Engineer: The target is a DUF6318 domain-containing protein from Actinomycetaceae, possibly just one domain of it.

Target sequence: MSEDSVAGAIAAGQYLFTLLDYATITGDIAPLSPLAGEQCDWCQHQIAKREETDFRPRQATVFSFSDARGRWNDPIAAYTVQFSVSHPPNPVMNRKGAEKTDRAEEFFVTMRIFRSGSNWIVDAVGMNDDILDGGV

Starting nanobody, numbered sequentially along the chain: QVQLVESGGGLVQAGGSLRLSCAASGITSRLYYMGWYRQAPGKERELVAGIPIGRGKTYYADSVKGRFTISRDNAKNTVYLQMNSLKPEDTAVYYCAAISANSVDKYYWGQGTQVTVSS

What is the site like?

Analyst: It spans strands, helical segments and loops, including the target's C-terminal tail, and mixes charged and nonpolar residues. The starting nanobody has no reliable pose on it. Every structure, and every gain, loss or tie, is a computational estimate rather than a measurement.

Engineer: Is Gly54Arg+Ser100Pro predicted to improve on the starting design?

Analyst: Yes, and a credible pose appears. Arg54 in CDR2 rests against the target's Gln39 and forms a salt bridge with its Asp123, despite the like charge of target Arg112 nearby. Pro100 in CDR3 only grazes Arg112. This trial cannot divide the credit, and both changes enter the current lead.

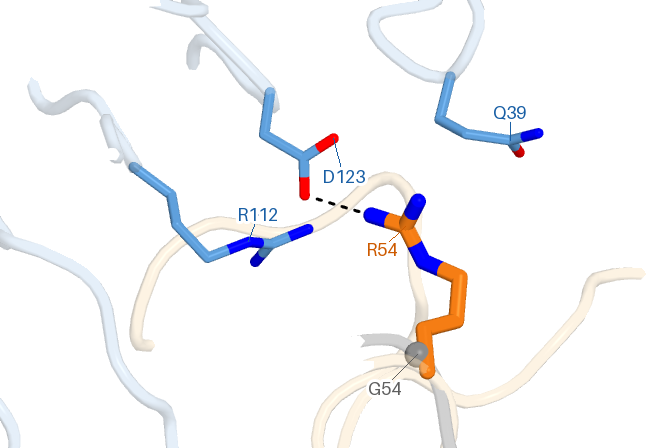
Gly54Arg beside target Gln39, Arg112 and Asp123, with the old side chain gray, the new one orange and target residues blue. In every panel, a dashed line is a polar contact in that particular model; the text goes by what most predictions agree on, which may be fewer bonds.

Engineer: What is Pro52Asp+Gly56Lys likely to do to binding?

Analyst: Diminish it sharply, by prediction. Both CDR2 residues lightly touch the target's Pro75, and Gly56 also brushes Ala77. With the changes, no reliable pose remains. Charges may suit this nonpolar patch poorly, or the loop may need its glycine.

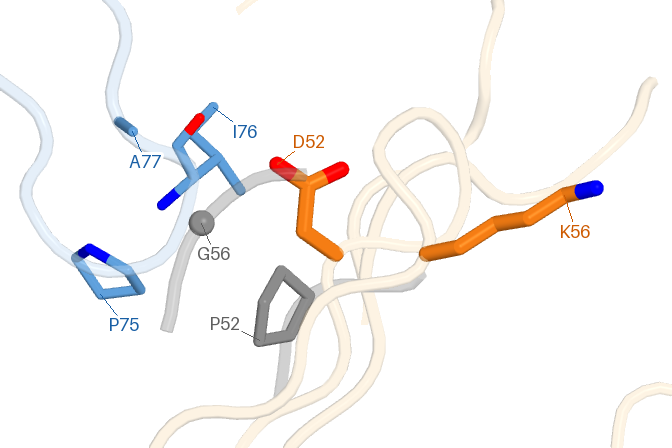
Pro52Asp+Gly56Lys with target Pro75, Ile76 and Ala77.

Engineer: What would you expect from Tyr32Ser?

Analyst: Much weaker predicted binding. Tyr32 in CDR1 lies against the target's Ile76 and Arg112 and hydrogen bonds to the Ile76 backbone. With serine, the model cannot place the nanobody convincingly, probably because so small a residue cannot fill the ring's space.

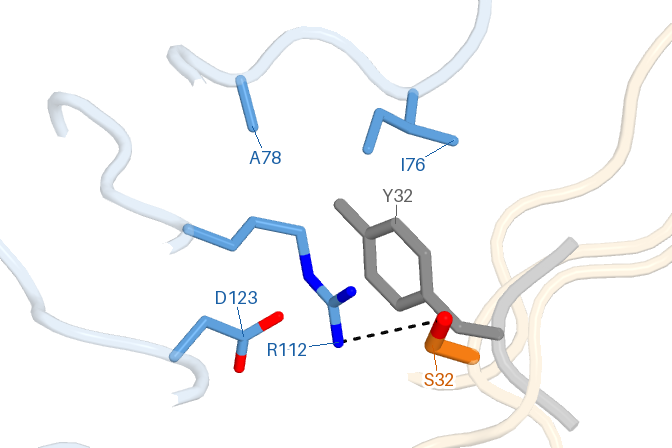
Tyr32Ser with target Ile76, Ala78, Arg112 and Asp123.

Engineer: Give me a call on Tyr107Thr: keep, cut or indifferent?

Analyst: Cut; modelled binding worsens. Tyr107 in CDR3 leans on Val136, the target's terminal residue, and hydrogen bonds to its backbone. Threonine makes no lasting contact and seems too short to reach. A new hydrogen bond from binder Arg54 to target Gln39 does not compensate.

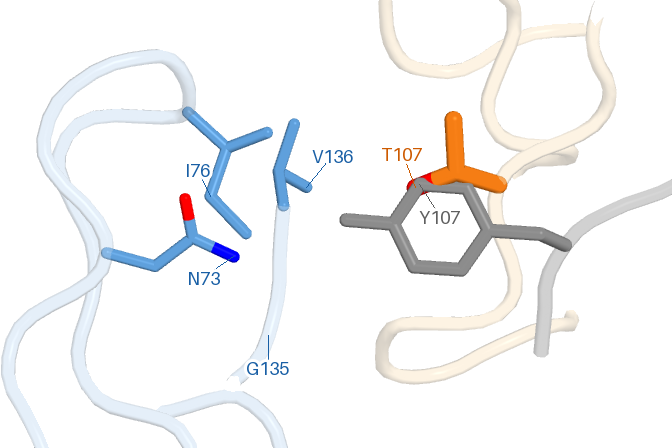
Tyr107Thr with target Asn73, Ile76, Gly135 and Val136.

Engineer: Does Asp105Thr come out ahead of the current lead?

Analyst: Yes, it is a predicted improvement and is carried forward. Asp105 in CDR3 sits against the target's Thr80, whereas threonine hydrogen bonds to the target's Asp129. Removing a negative charge near that acidic stretch plausibly helps.

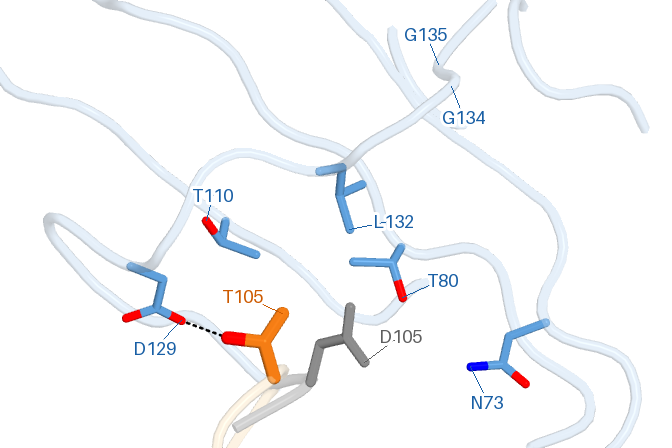
Asp105Thr with target Thr80, Thr110, Asp129 and neighbouring residues.

Engineer: What's the likely effect of Tyr32Phe?

Analyst: Next to none in the prediction, so tyrosine stays. Phenylalanine loses the hydrogen bond to the target's Ile76 backbone but still covers Ile76 and Arg112, while binder Tyr33 gains a bond to the target's Pro75 backbone. Set beside the serine result, this suggests the ring matters more than the hydroxyl.

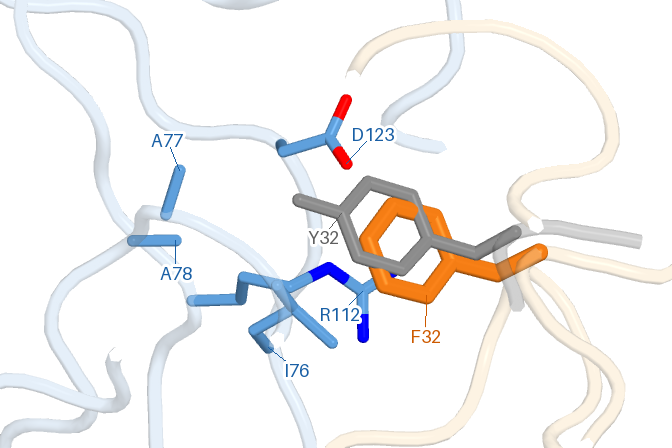
Tyr32Phe with target Ile76, Ala77, Ala78, Arg112 and Asp123.

Engineer: How do you expect Tyr33Ile to affect binding strength?

Analyst: I expect it to weaken binding greatly, so it is dropped. At this CDR1 position, tyrosine and isoleucine both press against the target's Pro75 and Ile76, so the contacts do not explain the loss. A broad, flat ring may fit better than a branched chain.

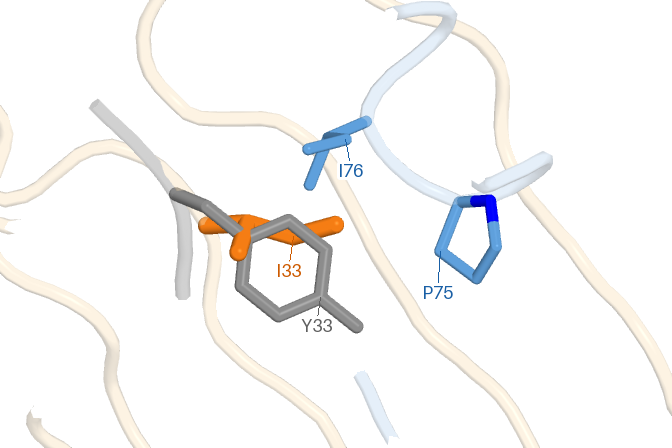
Tyr33Ile with target Pro75 and Ile76.

Engineer: Keep, cut or indifferent on Ile99Phe+Val104Glu?

Analyst: Cut; predicted binding falls steeply. In CDR3, Ile99 just skims the target's Ile76 and Arg112, while Val104 nestles against its strand residues Thr110, Met111, Arg112, Ala124 and Val125. The variant has no dependable pose. Burying a charge at 104 could be costly, but the bulkier phenylalanine may contribute too.

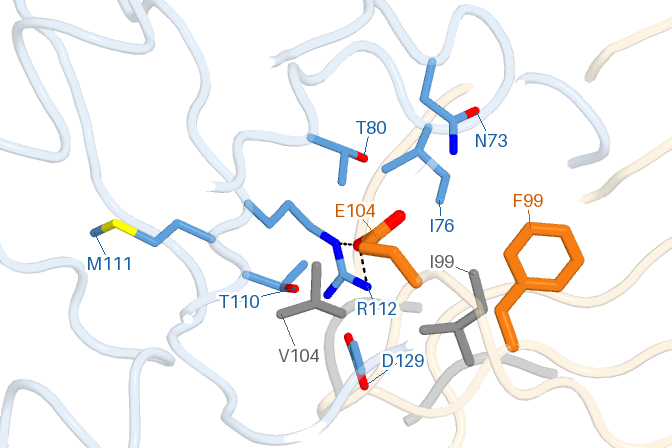
Ile99Phe+Val104Glu with target Ile76, Thr110, Met111, Arg112 and nearby residues.

Engineer: Is Val104Leu predicted to beat the current lead?

Analyst: No, it is a large step backward. Valine's fit against the target strands gives way to an uncertain pose. Leucine is also nonpolar and only one carbon larger, so I infer that this spot is strict about size and shape.

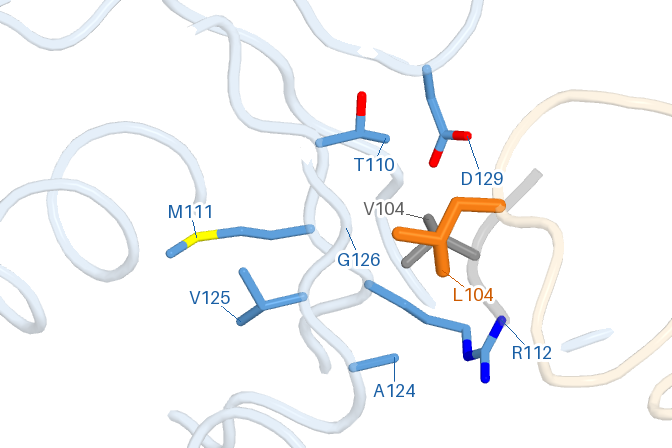
Val104Leu with target Thr110, Met111, Arg112, Ala124 and Val125 among the surrounding residues.

Engineer: What is Arg54Ser likely to do?

Analyst: Reduce predicted binding, so arginine stays. Serine gives up both the packing against target Gln39 and the salt bridge with Asp123, and finds no stable replacement. Arginine evidently contributes in its own right, perhaps through reach as well as charge.

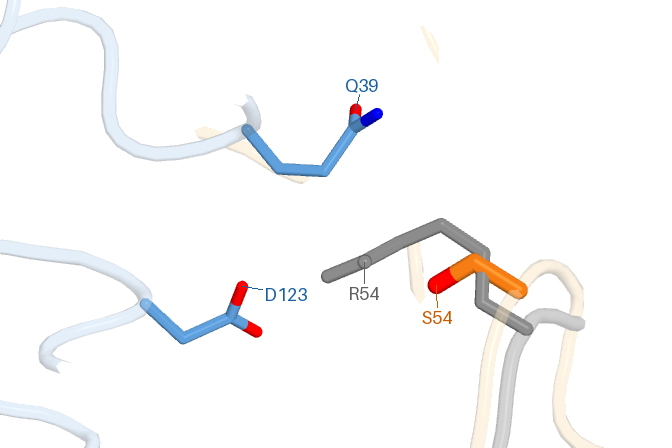
Arg54Ser with target Gln39 and Asp123.

Engineer: What would you expect Gly56Arg+Val104Ile to do, if anything?

Analyst: Weaken modelled binding severely. Gly56 lightly touches the target's Ala77 and Val104 sits against the strands, but the variant cannot be placed with confidence. Isoleucine could crowd that spot, as leucine appears to, though arginine could equally disturb CDR2. The pair is discarded.

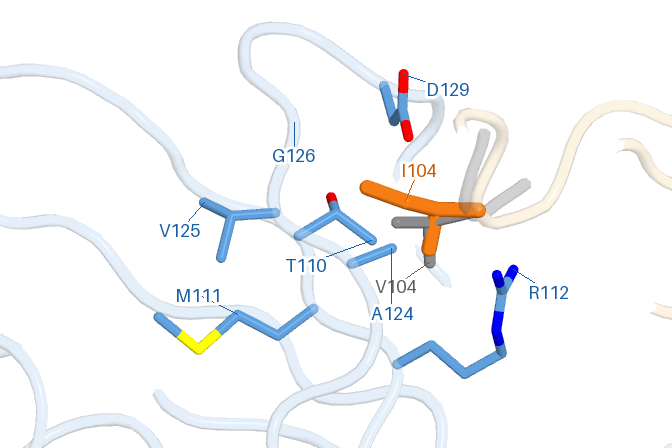
Val104Ile with target Thr110, Met111, Arg112, Ala124, Val125 and their neighbours.

Engineer: What's your call on Tyr33Trp?

Analyst: Keep; predicted binding improves. Tyrosine lies against the target's Pro75 and Ile76. Tryptophan stays on Ile76 and hydrogen bonds to the Pro75 backbone. Together with the isoleucine result, that suggests a preference for a large aromatic ring, here one carrying an NH donor.

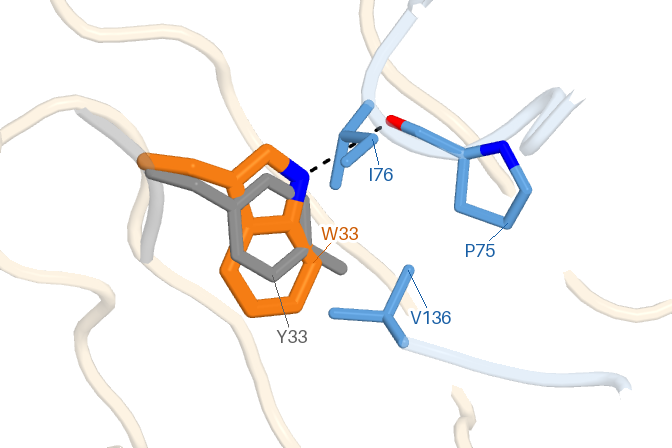
Tyr33Trp with target Pro75, Ile76 and Val136.

Engineer: Is Ser103Trp an improvement in the predictions?

Analyst: No, it is roughly equal, and serine stays. This CDR3 residue hydrogen bonds to the target's Arg112 through its own backbone, which tryptophan does too, so the side chain seems to matter little. Elsewhere, binder Thr105 gains a backbone bond to target Asp129, while binder Tyr37 loses its bond to the backbone of target Val136.

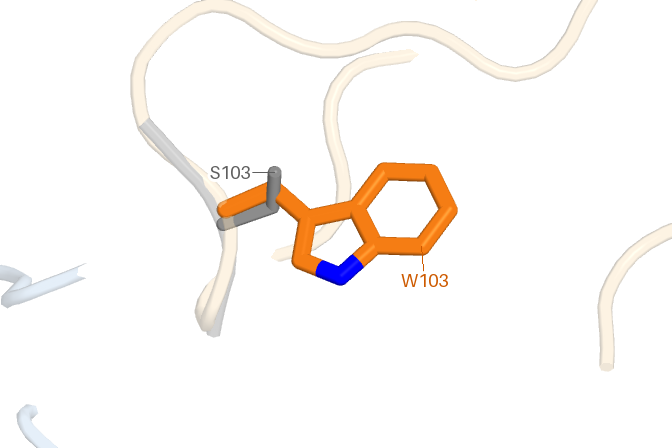
Ser103Trp, with no target residue close enough to be drawn.

Engineer: What is Pro52Val likely to do to binding?

Analyst: Enhance it, the prediction says, so it joins the current lead. Proline has no consistent contact at this stage, whereas valine packs against the target's Ile76. Binder Tyr32 also gains contact with target Asp123, and binder Lys57 with target Ala77.

The binder does give up Arg54's salt bridge to Asp123, Thr105's hydrogen bond to Asp129 and Tyr37's to Val136. Better packing around Ile76 apparently outweighs those polar links.

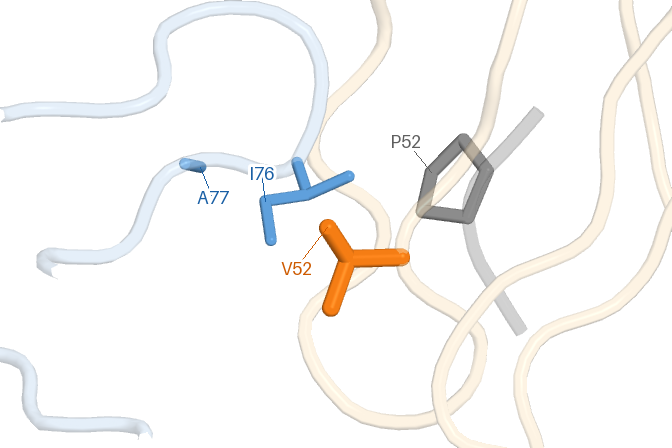
Pro52Val with target Ile76 and Ala77.

Engineer: What do you expect from Tyr32Lys+Tyr107Ile?

Analyst: A large fall in predicted binding, with no trustworthy pose. In the current lead, Tyr32 lies against the target's Ile76, Arg112 and Asp123 and bonds to the Ile76 backbone, while Tyr107 rests on Val136. Trading a ring for a positive charge beside Arg112 is a plausible cause, but the isoleucine cannot be cleared.

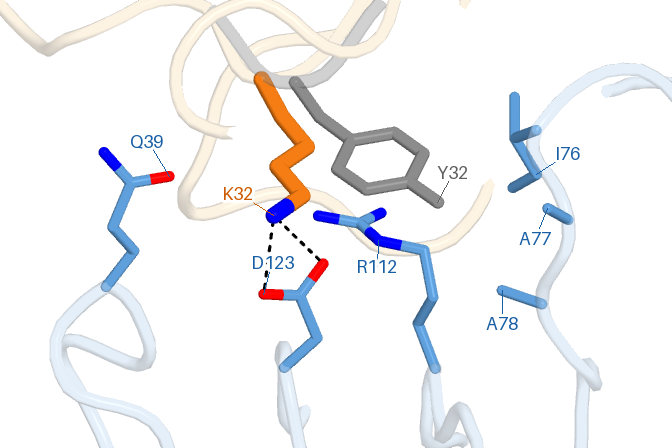
Tyr32Lys with target Ile76, Arg112, Asp123 and adjacent residues.

Engineer: Keep, cut or indifferent on Tyr107Lys?

Analyst: Indifferent; computed binding is flat, and tyrosine remains. Lysine still lies against the target's Val136, and binder Val104 gains a backbone hydrogen bond to target Arg112. Given that threonine loses contact, reach seems more important here than an aromatic ring.

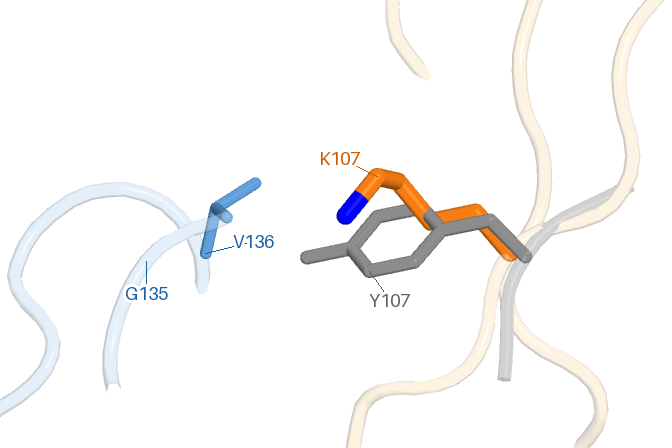
Tyr107Lys with target Gly135 and Val136.

Engineer: Is Thr105Asn predicted to improve on the current lead?

Analyst: No, they are about level, so threonine stays. It now only brushes the target's Thr110, Asp130 and Ile131. Asparagine hydrogen bonds to the Asp130 backbone and touches Leu132, without a net gain. That fits the idea that being uncharged matters more here than any particular bond.

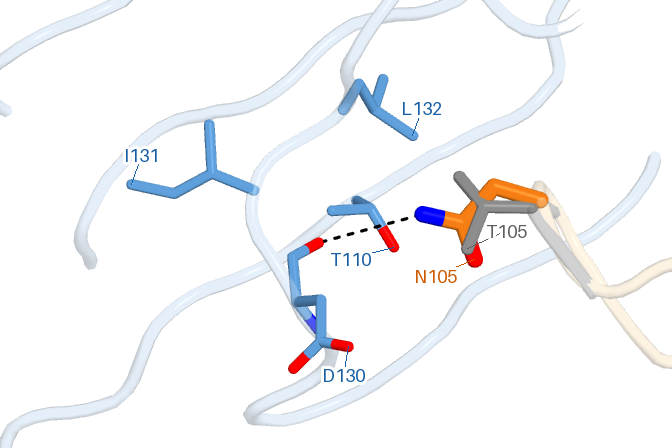
Thr105Asn with target Thr110, Asp130, Ile131 and Leu132.

Engineer: What's the likely effect of Arg30Gly+Tyr107Leu?

Analyst: Essentially none on predicted binding, and neither is adopted. Arg30 in CDR1 hydrogen bonds to the target's Gln39, including its backbone, and forms a salt bridge with Asp41. Glycine loses all that, while leucine keeps the contact with target Val136. Binder Val104 gains a backbone bond to Arg112, and binder Tyr32 leaves Asp123. Arg30 may be dispensable, or the two changes may offset each other.

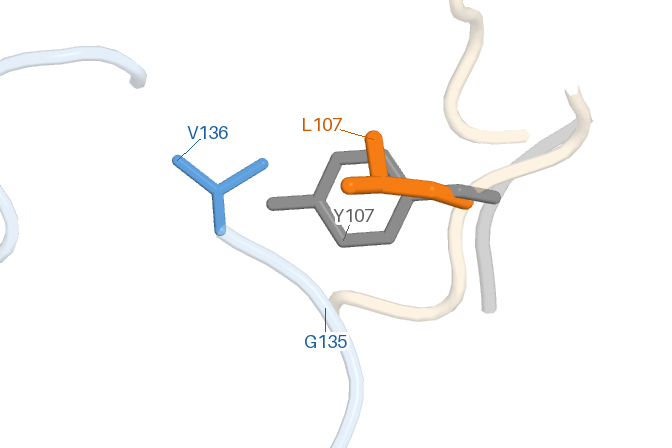
Tyr107Leu with target Gly135 and Val136.

Engineer: Which design is best overall?

Analyst: The one carrying Tyr33Trp+Pro52Val+Gly54Arg+Ser100Pro+Asp105Thr. It is predicted to bind far better than the start, with a confidently modelled interface.

Its sequence: QVQLVESGGGLVQAGGSLRLSCAASGITSRLYWMGWYRQAPGKERELVAGIVIRRGKTYYADSVKGRFTISRDNAKNTVYLQMNSLKPEDTAVYYCAAIPANSVTKYYWGQGTQVTVSS

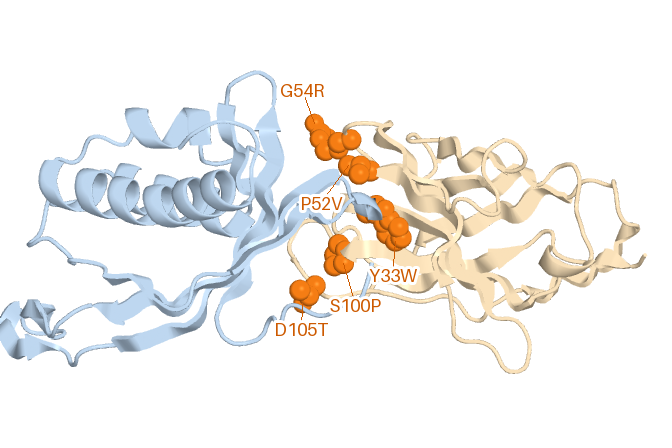
The whole final complex, with the target pale blue, the binder pale orange and side chains that differ from the start as orange spheres.

Engineer: So what does this target want from a binder?

Analyst: The predictions favor close packing on two patches. Around the target's Pro75 and Ile76, they favor tyrosine or phenylalanine at binder position 32, tryptophan at 33 and valine at 52. The binder's Leu47, Arg55, Lys57 and Tyr59 also contact that region, though their importance is untested. On the target strands around Met111 and Ala124, they favor valine at 104, with the backbones of binder Ala101 and Ser103 bonding to target Arg112.

Around those patches, they favor arginine at 54 against target Gln39, an uncharged polar residue at 105, and a side chain at 107 long enough to reach target Val136. Position 103 appears tolerant.

They disfavor losing the ring at 32 or 33, enlarging 104, putting aspartate at 105, and short side chains at 54 or 107. New charges at 52 or 56 are suspect, but appear only in paired changes. Extra hydrogen bonds do not reliably raise predicted binding, so side-chain fit looks like the better guide.